The site to be bound on this DNA-packaging protein from Riemerella poses a mixed chemical problem. Leucine and isoleucine side chains offer a nonpolar surface, but they lie among lysines, a glutamate and an aspartate. A binder has to cover that surface while accommodating charges of both signs, which are costly to take out of water without a partner.

Target sequence: MRISKQLKEKLRPDKIKSALCLELDISRSTLNRWLSKENDKIANLIVIDAINKITGLTQEEIFEKKQK

The starting design is a minibinder of 85 residues: SRKAEARRLKRRIRRLLREFEALVAAGKEGSPEAKAVQRRIRRAMRRLARVIGTRLARRIGRHLRKNPDLDAALLRRLFERLEAQ

Backbone model:
């Protein structure tokens, strides 16, 4: 699954992306790798919950919608 | 002791967070009063991070130093992460 444009915009500020790293206890490089295409880690329920807590986005908002 | 200091700091941070959150709810987030409370939270959390001393706590402390204008939601999340240490 790919992350949505909405999540990309929410994580653009450094202080927000860094807060997510702290919530997950991971490095910035690890988070960037997880946010890249074809990485399964972002679909993990623990990660989805952390994104919700930091950004307020729901699971439906976190992932790119199917074209159909 | 370290444990007693950490407990005292946690209680103080909880009080300050509630105060800051109330100011935000009252529409006063940018006021001098709210900014003063925000600074007090940040300082107390940085001190708590030093008392805890774990790798994650030190990372949180550096984040707090670099970002003096964190909003109430982010400050509360970082505090809860420190409390879990």
């Amino acid at each position: 699954m790919r992350i949505s444009k909405q999540l990309k915009e929410k994580l653009r500020p450094d202080k927000i992306k860094s807060a997510l790293c702290l919530e997950l206890d991971i490095s910035r490089s690890t988070l960037n790798r997880w946010l890249s295409k074809e990485n399964d880690k972002i679909a993990n329920l623990i990660v989805i919950d952390a994104i919700n807590k930091i950004t307020g986005l729901t699971q439906e908002e976190i992932f790119e919608k199917k074209q159909k | 002791s370290r444990k007693a200091e950490a407990r005292r700091l946690k209680r103080r941070i909880r009080r300050l967070l509630r105060e800051f959150e109330a100011l935000v709810a009252a529409g006063k987030e940018g006021s001098p009063e709210a900014k003063a409370v925000q600074r007090r939270i940040r300082r107390a959390m940085r001190r708590l991070a030093r008392v805890i001393g774990t790798r994650l706590a030190r990372r949180i402390g550096r984040h707090l130093r670099k970002n003096p204008d964190l909003d109430a939601a982010l400050l509360r999340r970082l505090f809860e992460r420190l409390e879990a240490q």

Nothing here rests on a binding experiment; every structure and outcome is computed.

In the starting model, the binder's Leu56, Arg59, Ile60 and His63 on helix 3 and Leu78 on helix 4 gather around target Leu22. Binder Arg55 and Arg59 form salt bridges with target Asp25, and binder Arg77 and Arg81 engage target Glu23. In the loop between these helices, Asp69 and Leu70 meet target Lys15. Each mutant is made from, and compared with, the best design so far, called the baseline.

## Mutant 1: p.Arg81Asp

The replacement p.Arg81Asp, on helix 4, is predicted to impair binding severely. The original arginine lies against target Glu23 and hydrogen-bonds to its backbone, whereas the mutant has no reliable docking position. Aspartate is short and lacks a side-chain hydrogen-bond donor, and its negative charge probably suits this acidic patch poorly.

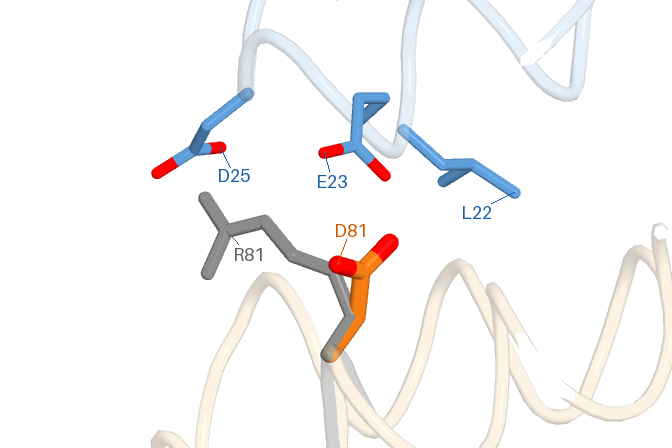
Close-up of p.Arg81Asp laid onto the earlier design's pose, with the old side chain in gray, the new one in orange and target Leu22, Glu23 and Asp25 in blue. Dashes in these pictures mark polar contacts in a single prediction; some don't hold up in repeat predictions, and the text doesn't count them.

## Mutant 2: p.Arg81Lys

With p.Arg81Lys, the design is a better predicted binder and becomes the baseline. Lysine keeps both the packing against target Glu23 and the hydrogen bond to its backbone. Like arginine, it carries a positive donor group on a long, flexible chain. The unchanged contacts do not explain why lysine is preferred.

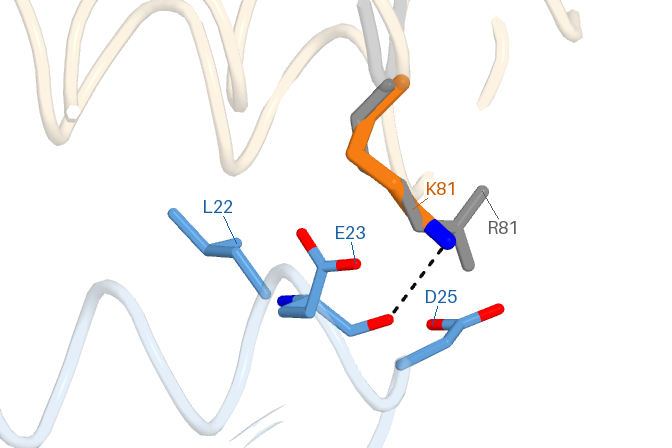
The replacement p.Arg81Lys beside target Leu22, Glu23 and Asp25.

## Mutant 3: p.Lys81Ala

The p.Lys81Ala mutant scores far below the baseline, so Lys81 stays. Alanine removes the chain and amino group with which lysine engages target Glu23, and the modelled complex becomes uncertain. Since alanine adds no negative charge, the result suggests that this position needs reach and a positive donor, beyond simply avoiding repulsion.

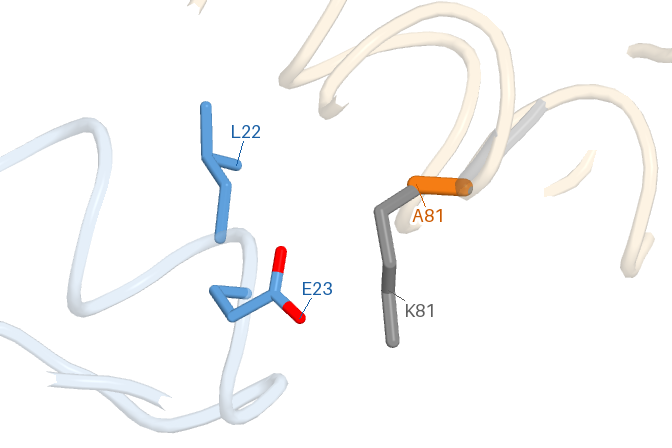
The p.Lys81Ala mutant superimposed on the earlier pose, with target Leu22 and Glu23.

## Mutant 4: p.Leu56Phe

On helix 3, p.Leu56Phe gives a much poorer predicted binder. Binder Leu56 rests against target Leu22 and Asp25, but with phenylalanine no dependable arrangement emerges. Both side chains are hydrophobic, so the likely difficulty is fitting a larger, flat ring where a branched chain sits.

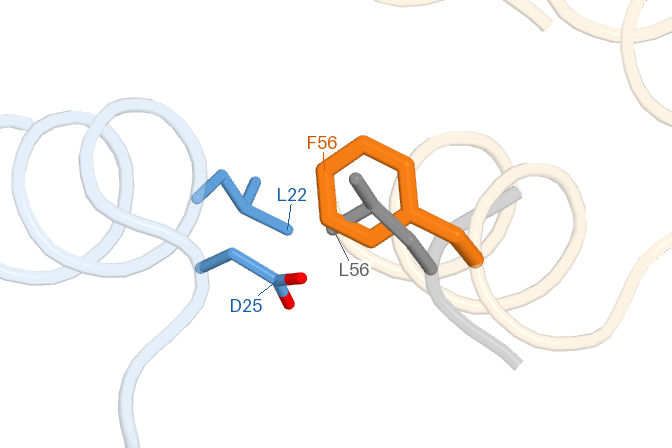
The replacement p.Leu56Phe next to target Leu22 and Asp25.

## Mutant 5: p.Arg59Met

The mutant carrying p.Arg59Met is predicted to bind far worse. From helix 3, binder Arg59 packs against target Leu22, forms a salt bridge with Asp25 and hydrogen-bonds to the backbone of Ile26. The methionine version cannot be placed with confidence. Methionine could imitate the nonpolar stem of arginine, which points to the missing charged head as the probable cause.

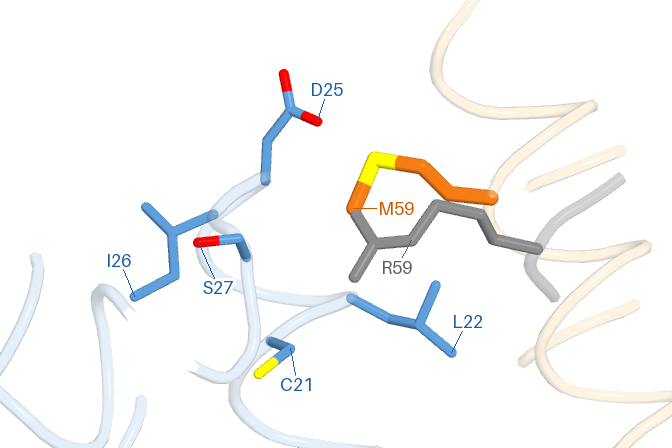
View of p.Arg59Met with target Cys21, Leu22, Asp25, Ile26 and Ser27.

## Mutant 6: p.Arg77Lys

The replacement p.Arg77Lys, on helix 4, scores far below the baseline. Binder Arg77 forms a salt bridge with target Glu23 and lies against Lys53 and Ile54, despite the like charge of Lys53. Lysine preserves the positive charge, yet the binding geometry becomes unreliable. The longer reach and flat guanidinium group of arginine may matter here: the same exchange that helps at position 81 does not transfer one helical turn away.

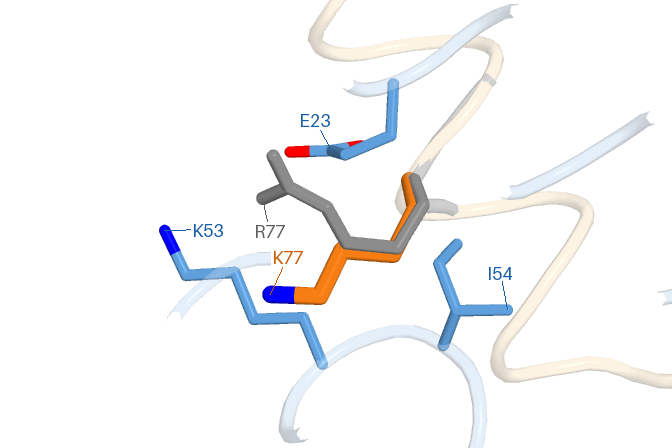
The p.Arg77Lys mutant laid onto the earlier pose, with target Glu23, Lys53 and Ile54.

## Mutant 7: p.Leu70Phe

In the binder's loop, p.Leu70Phe is predicted to impair binding greatly. Leu70 only grazes target Lys15 in the baseline, and the mutant has no well-defined placement. So slight a contact does not account for the loss. One possibility is that leucine helps shape the loop in a way that an aromatic ring cannot.

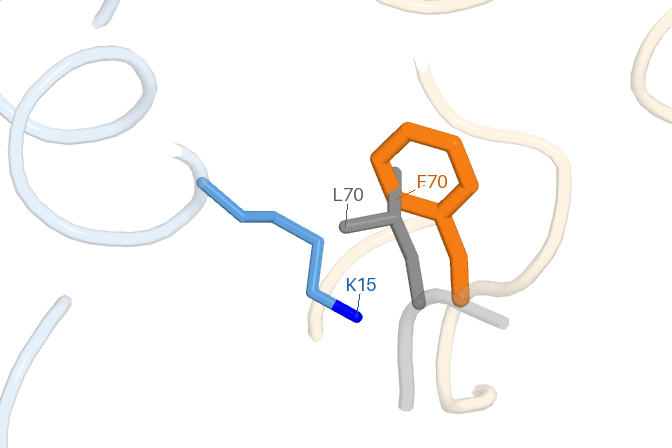
The replacement p.Leu70Phe near target Lys15.

## Mutant 8: p.Arg59Phe

With p.Arg59Phe, the design is a far poorer predicted binder. Phenylalanine could in principle cover target Leu22, but it cannot reproduce arginine's salt bridge to Asp25 or hydrogen bond to the Ile26 backbone, and no trustworthy complex results. Together with the methionine mutant, this suggests that hydrophobic bulk alone is insufficient at binder position 59.

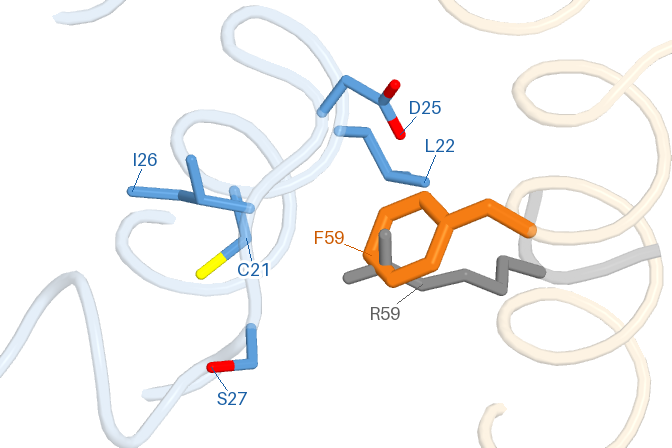
View of p.Arg59Phe with target Cys21, Leu22, Asp25, Ile26 and Ser27.

## Mutant 9: p.Leu70Asp

The p.Leu70Asp mutant is predicted to bind much worse. Aspartate might be expected to turn leucine's glancing contact with target Lys15 into a salt bridge, but the binder's position instead becomes uncertain. Losing a nonpolar side chain and adding a negative charge beside binder Asp69 may unsettle the loop.

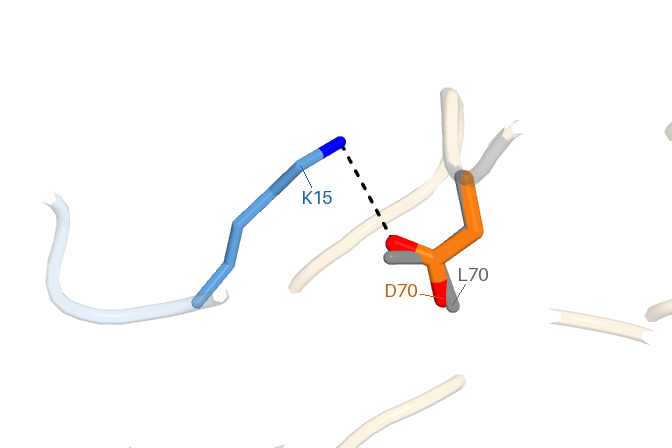
The replacement p.Leu70Asp near target Lys15.

## Mutant 10: p.Ile60Val

The helix 3 replacement p.Ile60Val scores far below the baseline. Binder Ile60 is part of the cluster around target Leu22, and with valine the model finds no convincing fit. Valine is also branched and nonpolar but has one carbon fewer, so the cluster may depend on closely filled space.

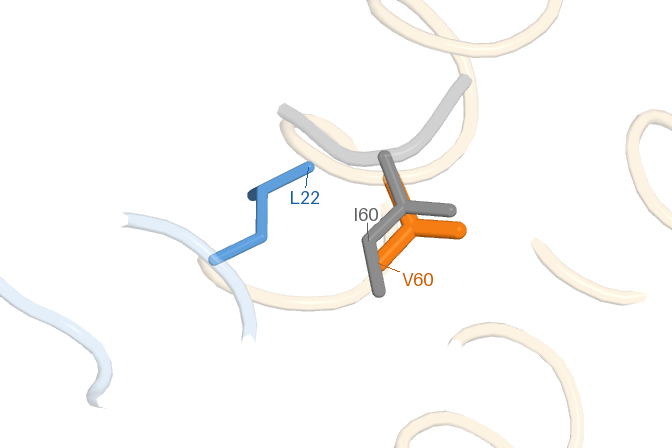
Close-up of p.Ile60Val with target Leu22.

## Mutant 11: p.Arg77His

The replacement p.Arg77His is predicted to impair binding sharply. In place of arginine's contacts with target Glu23, Lys53 and Ile54, there is no interface that can be read reliably. Histidine is shorter and mostly uncharged at neutral pH. As with lysine, the outcome is consistent with a need for arginine's combination of length, shape and charge.

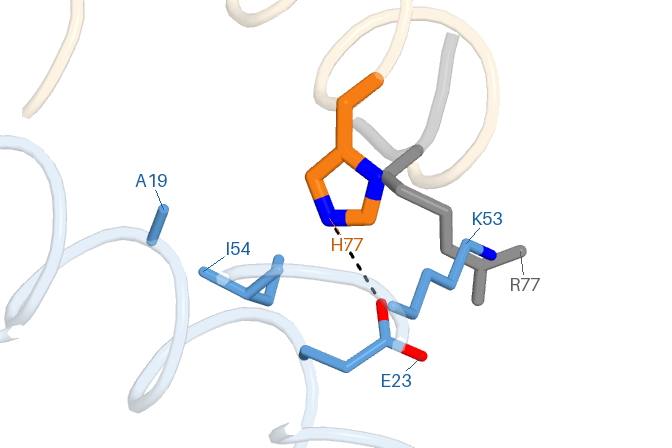
The p.Arg77His mutant superimposed on the earlier pose, with target Ala19, Glu23, Lys53 and Ile54.

## Mutant 12: p.Glu80Val

On helix 4, p.Glu80Val gives a far better predicted binder, and the baseline now carries Val80 with Lys81. Neither glutamate nor valine makes a persistent contact with the target, so direct contacts do not explain the gain. Removing a negative charge near binder Arg77 and Lys81 might leave them freer to engage target Glu23, or valine might alter packing within the binder. Both explanations are conjecture.

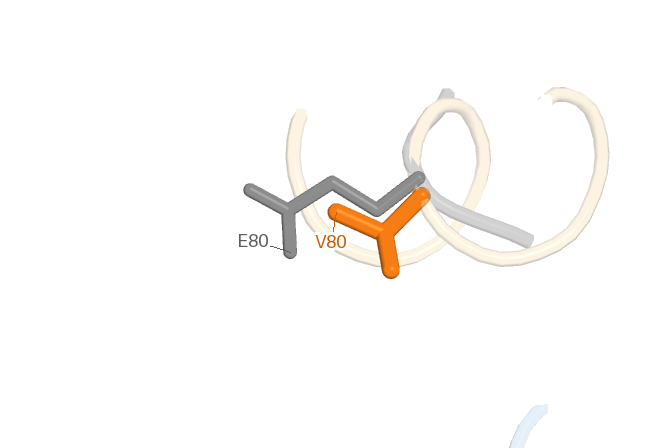
Close-up of p.Glu80Val, with no target residue near enough to be drawn.

## Mutant 13: p.Arg77Tyr

The mutant carrying p.Arg77Tyr is predicted to bind far worse than the new baseline. Arginine pairs with target Glu23 and packs against Lys53 and Ile54, whereas tyrosine lies against target Lys15, Ser18, Ala19 and Leu22 in a differently docked complex. These new contacts therefore come with a rearranged interface. All the replacements tried at position 77 fit the inference that arginine helps set the binder's orientation.

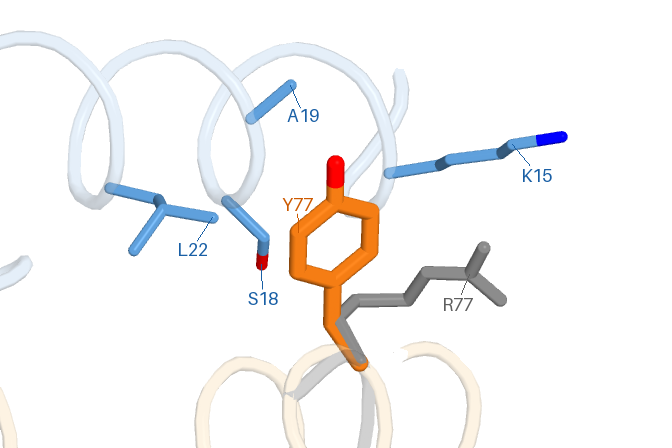
View of p.Arg77Tyr with the old binder laid onto the new pose, showing target Lys15, Ser18, Ala19 and Leu22.

## Mutant 14: p.Leu56Val

The p.Leu56Val mutant scores far below the baseline. Leucine reaches target Leu22 and Asp25, while the valine version lacks a dependable binding mode. Valine is shorter and less favorable in a helix. Because the larger phenylalanine also fares badly, the position appears to need leucine's particular size and shape.

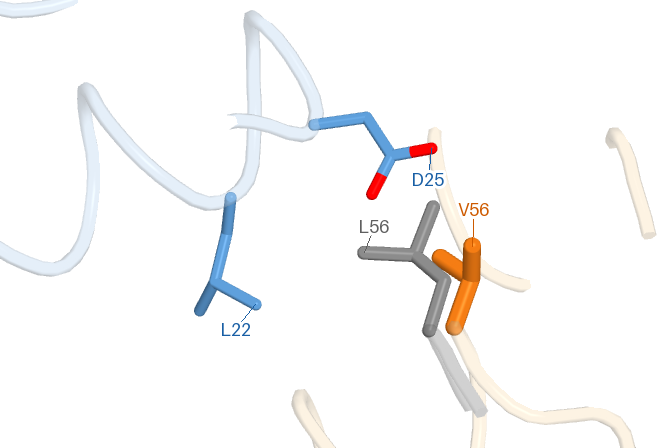
The replacement p.Leu56Val next to target Leu22 and Asp25.

## Mutant 15: p.Phe79Leu

The helix 4 replacement p.Phe79Leu is predicted to improve binding and joins Val80 and Lys81 in the baseline. Neither side chain touches the target consistently. Elsewhere, binder Leu56 loses its packing against target Leu22, and binder His63 loses a hydrogen bond that it made to the backbone of target Lys15 in the preceding baseline. These losses do not explain an improvement, although the smaller leucine may let the binder's helices settle differently.

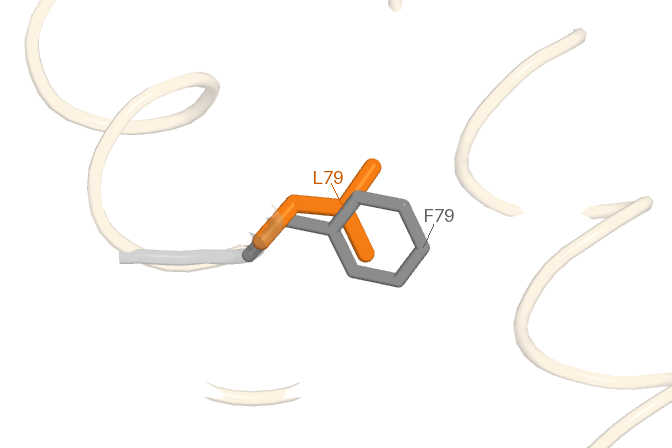
Close-up of p.Phe79Leu, with no target residue within drawing range.

## Mutant 16: p.Leu70Asp

Made on the updated baseline, p.Leu70Asp again gives a much poorer predicted binder. Leu70 now packs against target Lys15, whereas aspartate only brushes it and forms no salt bridge. Binder His63 trades packing against target Ser18 for a hydrogen bond to it, binder Asp69 gains a backbone hydrogen bond to target Lys15, and binder Leu56 regains target Leu22. The added contacts apparently cannot compensate for the loss of leucine in the loop.

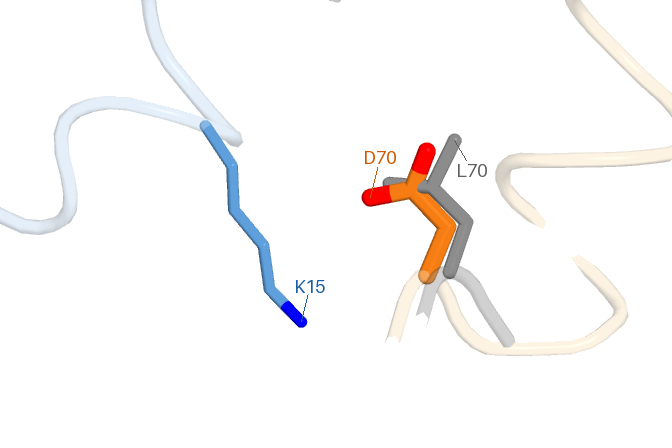
Close-up of p.Leu70Asp with target Lys15.

## Mutant 17: p.Leu70Gln

With p.Leu70Gln, the design is predicted to bind worse, and Leu70 stays. Glutamine keeps the packing against target Lys15, but the neighboring binder Asp69 loses its salt bridge to that lysine. Binder Leu56 regains target Leu22, and binder His63 adds a hydrogen bond to target Ser18 and packing against Ala19. The penalty is smaller than with aspartate or phenylalanine, perhaps because a neutral, flexible chain mimics leucine more closely.

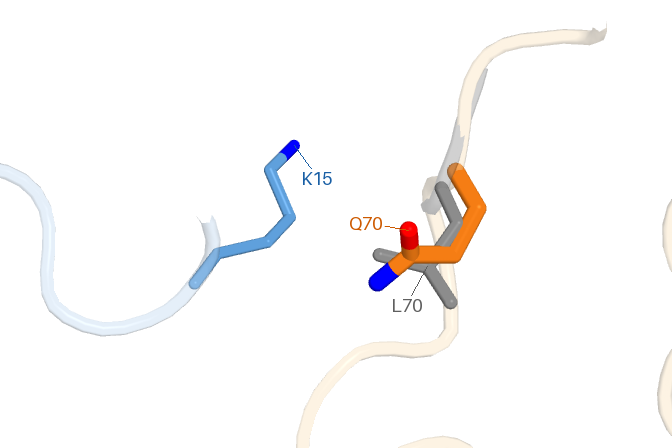
The replacement p.Leu70Gln near target Lys15.

## The resulting design

The best design overall carries p.Phe79Leu + p.Glu80Val + p.Arg81Lys: SRKAEARRLKRRIRRLLREFEALVAAGKEGSPEAKAVQRRIRRAMRRLARVIGTRLARRIGRHLRKNPDLDAALLRRLLVKLEAQ

It is a far better predicted binder than the starting design, and its interface is modelled with confidence. Each replacement is favored in its own step, with p.Glu80Val giving the large gain. Relative to the start, binder Asn67 now lies against target Lys15, binder Arg55 no longer pairs with target Asp25, and binder Leu74 retains target Ile54 but not Ile16.

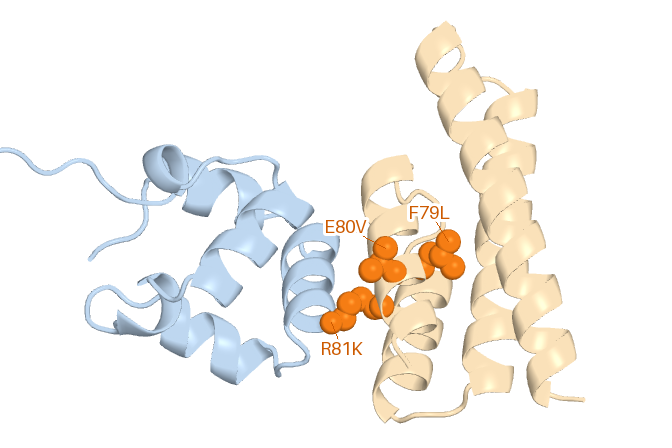
The whole final complex, with the target in pale blue, the binder in pale orange and the side chains that differ from the start as orange spheres.

## What this target wants from a binder

The predictions favor closely fitted aliphatic side chains on and around target Leu22. Binder Ile60 and Leu78 cover it together with His63 and Arg59, while Leu56 rests on target Asp25 and Leu74 on target Ile54. Valine at 56 or 60 and phenylalanine at 56 are strongly disfavored. The roles of His63, Leu74 and Leu78 rest on modelled contacts alone, since none is replaced.

At the target's acidic patch, the predictions favor long, positive side chains chosen position by position: arginine at 59 for target Asp25 and the Ile26 backbone, arginine at 77 for a salt bridge to target Glu23, and lysine ahead of arginine at 81 for the Glu23 backbone. They argue against methionine or phenylalanine at 59, lysine, histidine or tyrosine at 77, and alanine or aspartate at 81.

Near target Lys15, the favored loop keeps Asp69 as the charge partner and leucine at 70, where aspartate, phenylalanine and, less severely, glutamine are all disfavored. Away from direct contact, the predictions prefer leucine to phenylalanine at 79 and valine to glutamate at 80, so the neighbors of interface residues also deserve attention.